# Fitting a nanobody to a bacterial cyclic di-GMP-binding protein

The starting design was a 113-residue nanobody that sat against a mostly helical face of its target, a bacterial cyclic diguanosine monophosphate-binding protein.

Target sequence: MDERRKFSRILFDTKARLFTESQVWETRILDLSLNGALVASPNDFSPEGNSLSLAFSLPESDVEVQMQTLIAHQKPGMIGLKCEHIDVESISHLRRMVELNLGDASLLNRELEHFIESHEKGD

Starting nanobody: DVQLQASGGGSVQAGGSLRLSCVASQNLFRFFMLGWYRQVPGSQRERVALILLEDIFYAGSVEGRFTISRDNAKNSIYLQMNNLKPEDSAVYYCRAHNRGSYWGQGTQVTVSS

Numbering runs sequentially along each chain, without an antibody scheme. Structures and outcomes alike were computed, with each effect judged from a predicted interface rather than measured.

The nanobody's Phe32, in CDR1, rested on target Ile86, Val88, Ile91 and Phe115. CDR2 covered target Leu112 and Ile116, with its Asp55 forming a salt bridge to target Arg95. Framework Tyr37 and Arg47 held target Glu120, while CDR3 reached target Gln68, His85, His119 and Asp123.

## CDR1 and CDR2 on the helices

The first variant, F32W with D55Q and F57Y, was predicted to bind far worse than the start. It enlarged two rings lying on largely hydrophobic target surface and removed the charge facing target Arg95. No reliable pose emerged, so the cause remained unclear.

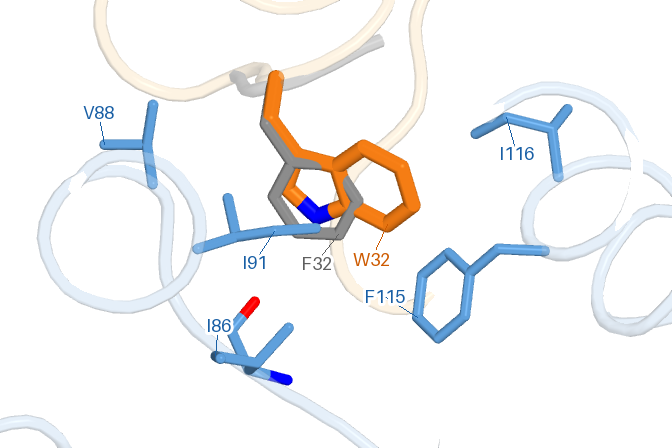
F32W beside target Ile86, Val88, Ile91 and Phe115, with the old side chain gray, the new one orange and target residues blue. Here and below, any dashes link polar atoms that lie close in one sampled model; only those that persist from model to model count as bonds in the text.

R30G with L52F was predicted to boost binding, and this variant became the current lead. Binder position 30 only grazed target Val88 either way. In CDR2, Phe52 kept the leucine's contacts with target Leu112, Phe115 and Ile116 and added Ile91. The ring plausibly filled this hydrophobic patch better, though neither mutation was tested alone. The gain came despite binder Met33 and His97 drawing away from target His119.

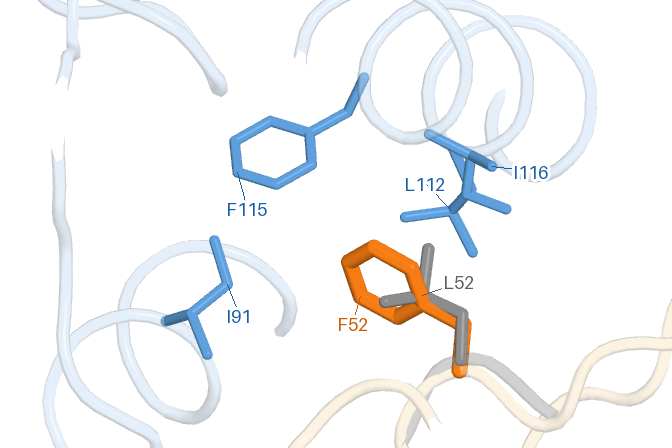
L52F among target Ile91, Leu112, Phe115 and Ile116.

## CDR2, CDR3 and the polar edges

D55Y with R99Y brought a large predicted loss against the current lead. Binder Asp55 had paired with target Arg95, and binder Arg99, in CDR3, had hydrogen-bonded to target Gln68 and, through its backbone, to His85. The model could not place the variant confidently, leaving the tyrosines' contacts unknown.

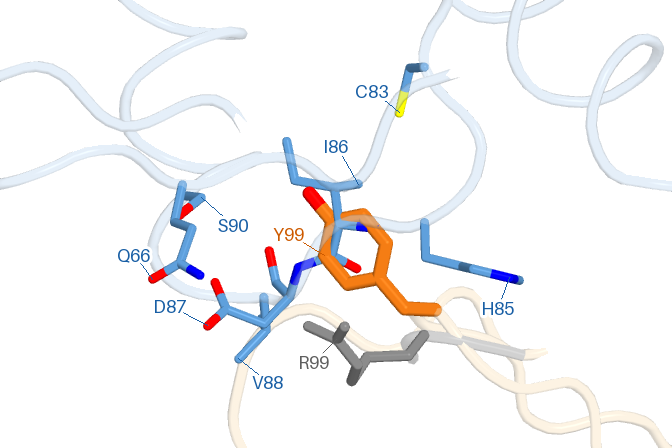
R99Y overlaid on the earlier pose, near target Gln66, His85, Ile86 and Asp87.

Combining E54D with D55Y and R99Y was also predicted to be very harmful. Binder Glu54 had no lasting target contact, and shortening it did not restore a dependable pose.

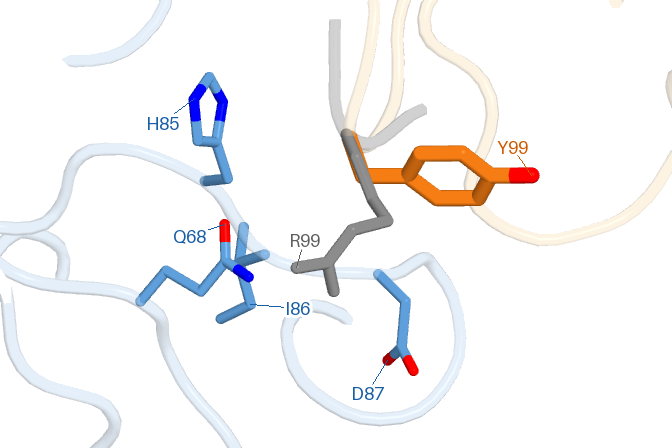
R99Y overlaid on the earlier pose, with target Gln68, His85, Ile86 and Asp87.

A variant carrying F32Y, F52L and R99F was much less likely to bind, by the model. The binder's Tyr32 kept most of the phenylalanine's contacts, dropping target Asp87. Leu52 lost target Ile91 and Phe115. Phe99 lay against target Gln68, His85, Ile86 and Asp87 but could not hydrogen-bond through its side chain. Thinner hydrophobic packing and the missing bond to Gln68 may both have mattered.

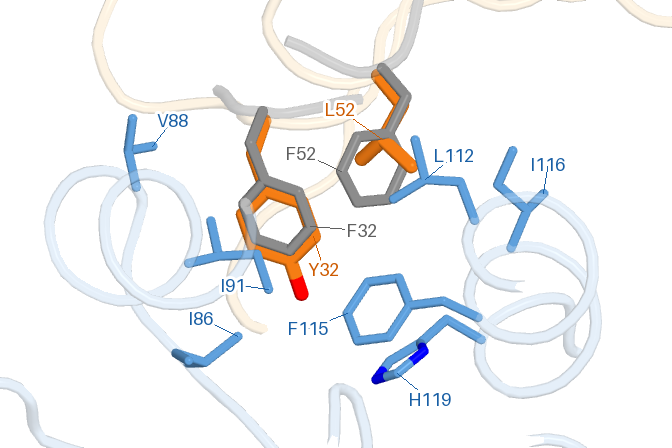
F32Y and F52L with target Ile86, Val88, Ile91, Leu112, Phe115 and Ile116.

## CDR2 around target Ile116 and Arg95

F31D, L50Y and D55M together were predicted to diminish binding sharply. Binder Phe31 had only skimmed target Val88, but Leu50 had sat on target Ile116, and methionine could not replace Asp55's salt bridge. With no trustworthy pose, the effects could not be separated.

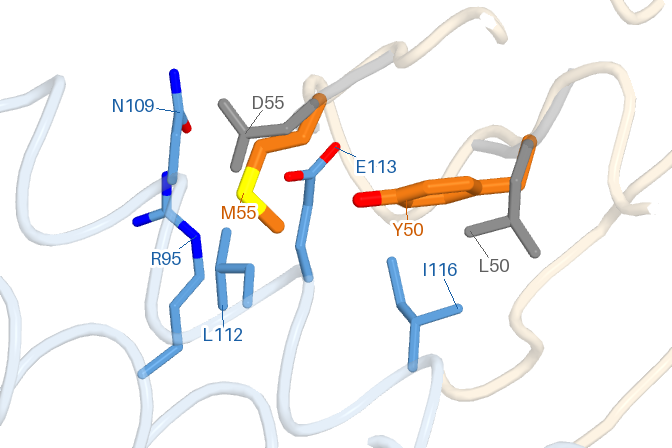
D55M and L50Y overlaid on the earlier pose, near target Arg95, Leu112 and Ile116.

The combination of L50Y, F52M and H97Y was predicted to bind far worse. It put a bulky ring where binder Leu50 had met target Ile116, removed Phe52's ring from the hydrophobic patch, and replaced a histidine in faint contact with target His119. Again the placement was uncertain.

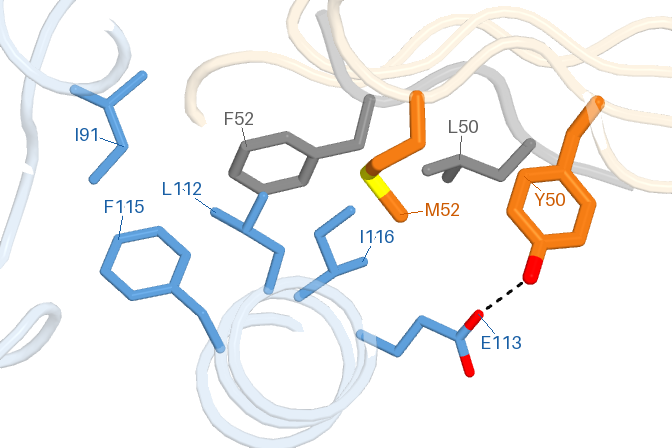
F52M and L50Y near target Ile91, Leu112, Phe115 and Ile116.

F29S, F32Y and D55Y produced a predicted gain, and all three were carried into the current lead. The binder's Ser29 brushed target Val88 as Phe29 had, and Tyr32 kept Phe32's partners. Tyr55 gave up the aspartate's salt bridge but hydrogen-bonded to target Arg95 and Glu99 while lying against Arg95, Leu108 and Leu112. Binder Glu54 took over the salt bridge, and Leu53 gained target Ser92.

Tyrosine suits such a border, offering a ring to the leucines and a hydroxyl to charged neighbours. Still, D55Y had appeared in losing variants too, so any benefit apparently depended on its company.

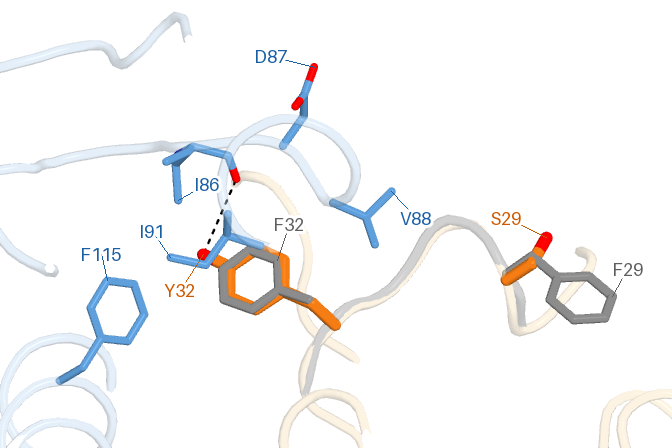
F32Y and F29S with target Ile86, Asp87, Val88, Ile91 and Phe115.

L50F with Y55G was predicted to be very harmful. Glycine removed the side chain spanning target Arg95, Glu99, Leu108 and Leu112, while phenylalanine added bulk beside target Ile116. Either could have explained the lack of a convincing pose.

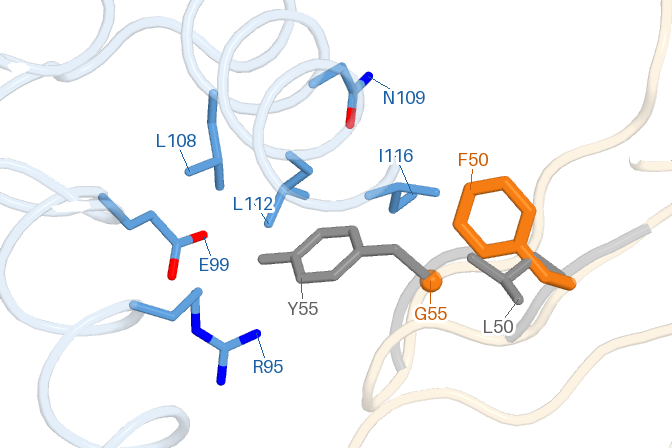
Y55G and L50F overlaid on the earlier pose, near target Arg95, Glu99, Leu112 and Ile116.

Y32F, F52W and E54D gave a variant predicted to bind worse. The binder's Phe32 kept the same neighbours, and Asp54 kept the salt bridge. Trp52 reached further, adding target Leu34 and Arg95, but binder Met33 lost target Ile116 and Leu53 lost Ser92. The larger ring may have nudged its neighbours off the surface; its wider reach did not make a better design.

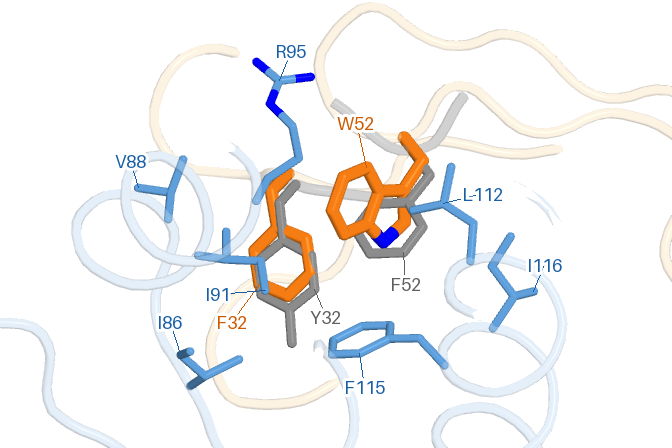
Y32F and F52W with target Ile86, Ile91, Arg95, Leu112, Phe115 and Ile116.

A large predicted loss followed L53V, E54W and R95Y. Binder Leu53 had touched target Ser92 and Arg95, and Glu54 had paired with that arginine. The nanobody's own Arg95, in CDR3, had hydrogen-bonded to the backbone of target His119. Changing both polar anchors may have been costly, but no firm pose was available to check.

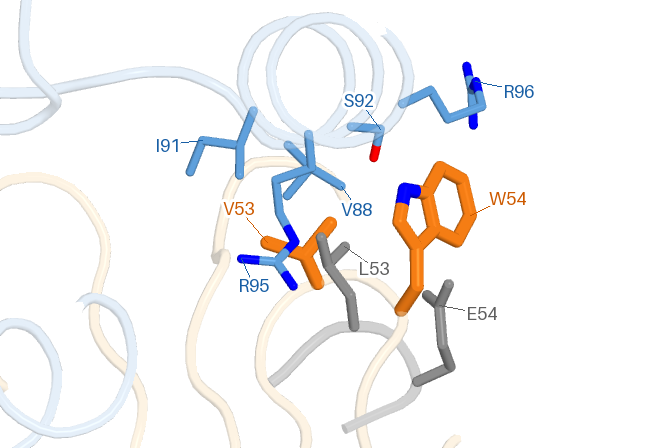
L53V and E54W near target Ile91, Ser92, Arg95 and Arg96.

With F52W, L53W and H97Y, the nanobody was far less likely to bind, by the model, and had no clear placement. Adjacent tryptophans may have crowded the target surface around Ile91 and Arg95, previously covered by binder Phe52 and Leu53, although the change facing target His119 could also have contributed.

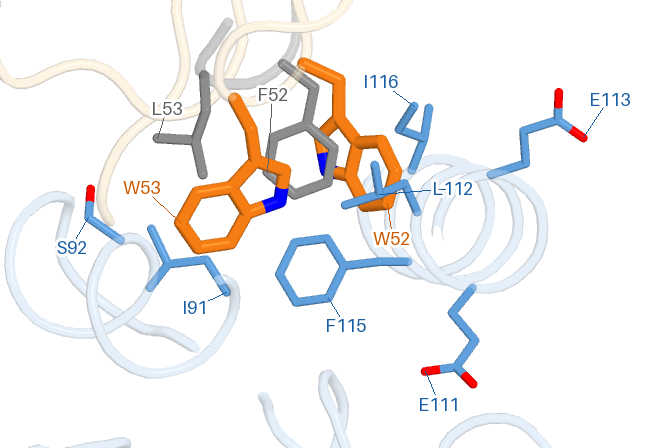
F52W and L53W overlaid on the earlier pose, near target Ile91, Ser92, Leu112 and Phe115.

Y55G, F57S and G100R were predicted to diminish binding greatly. They stripped away two CDR2 rings that shared target Leu112, with Phe57 also covering Glu113 and Ile116, and added an arginine where binder Gly100 had no regular partner. Lost packing was a plausible cause, though the pose was unresolved.

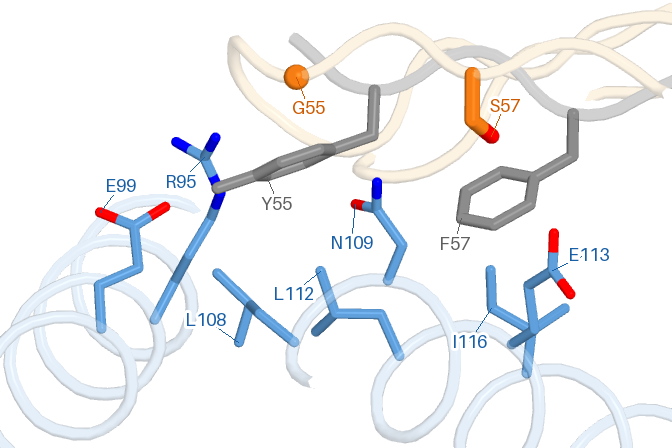
Y55G and F57S near target Arg95, Leu108, Leu112, Glu113 and Ile116.

L50D, Y55G and F57W likewise gave a large predicted loss. Besides removing Tyr55's ring and enlarging Phe57's, this variant put a charge where binder Leu50 had met hydrophobic target Ile116, usually a costly pairing. The model settled on no credible arrangement.

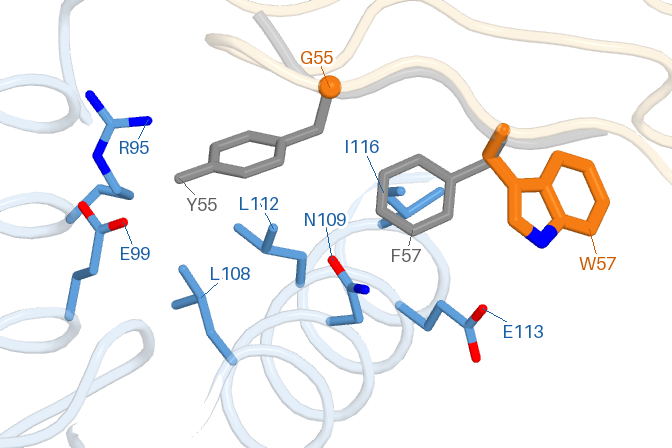
Y55G and F57W overlaid on the earlier pose, near target Arg95, Leu112, Glu113 and Ile116.

## CDR3 and the rim of the site

The CDR3 mutations H97K, R99Y and S101T were predicted to be helpful, and their variant became the current lead. Binder Lys97 settled against target His119, which the histidine had only skimmed, while Thr101 picked up a faint contact with target Asp123. Tyr99 kept the arginine's backbone bond to target His85, hydrogen-bonded to the backbone of Gln68, and spread across Gln68, His85, Ile86 and Asp87. Meanwhile, binder Tyr32 lost target Asp87 and Leu53 lost Ser92.

Tyr99 thus combined the coverage seen with phenylalanine and a further hydrogen bond. Yet the contacts did not explain why tyrosines at 55 and 99 had fared so badly together earlier. The surrounding mutations evidently mattered.

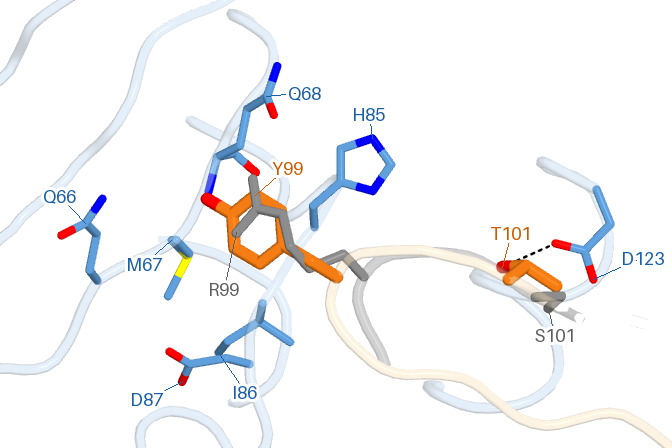
R99Y and S101T with target Gln68, His85, Ile86, Asp87 and Asp123.

Y55N with Y99G was predicted to bind far worse. The binder's Asn55 hydrogen-bonded to target Arg95 and Asn109 and still touched Leu112, but lost the tyrosine's packing against Arg95 and Leu108. Gly99 retained only the backbone bond to target His85, and binder Glu54 lost its salt bridge. Hydrogen bonds apparently could not make up for the missing rings.

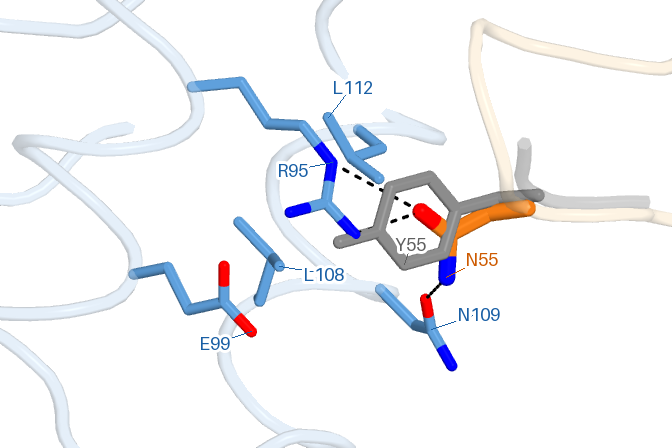
Y55N with target Arg95, Glu99, Leu108, Asn109 and Leu112.

## The whole interface

The best design carried F29S, R30G, F32Y, L52F, D55Y, H97K, R99Y and S101T. It had a confidently modelled interface and was predicted to bind far better than the start.

Final nanobody: DVQLQASGGGSVQAGGSLRLSCVASQNLSGFYMLGWYRQVPGSQRERVALIFLEYIFYAGSVEGRFTISRDNAKNSIYLQMNNLKPEDSAVYYCRAKNYGTYWGQGTQVTVSS

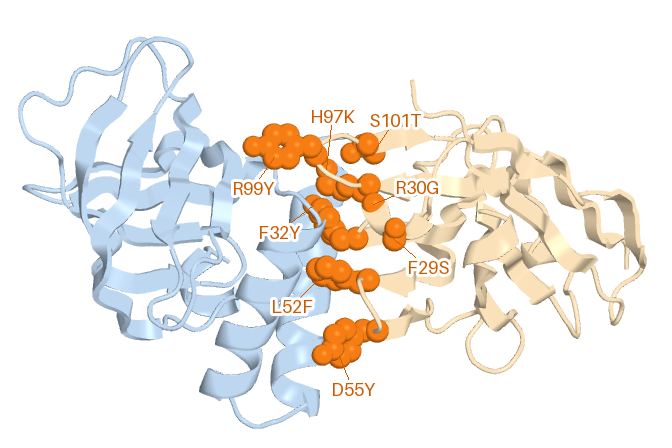
The final complex, with the target pale blue, the binder pale orange and side chains that differ from the start as orange spheres.

Because mutations always came in groups, the preference at each position is an inference. The predictions favored a hydrophobic core over target Ile91, Leu112, Phe115 and Ile116, built from phenylalanines at binder positions 52 and 57, tyrosine or phenylalanine at 32, and the aliphatic Met33 and Leu50.

At the edges, they favored tyrosines that could both pack and hydrogen-bond: binder Tyr55 at target Arg95 and the nearby leucines, and Tyr99 across target Gln68 and His85 to Asp87. Polar anchors completed the site, with binder Glu54 facing target Arg95, Tyr37 and Arg47 holding target Glu120, and the binder's Arg95 and Lys97 meeting target His119, the arginine also pairing with Asp123. Binder positions 29 and 30 tolerated small residues.

The predictions disfavored variants with tryptophan in CDR1 or CDR2, a ring or charge at binder position 50, or small side chains replacing the rings at 52, 55, 57 and 99. They favored moderately sized aromatics on the hydrophobic surface, with polar groups pointing toward its rim.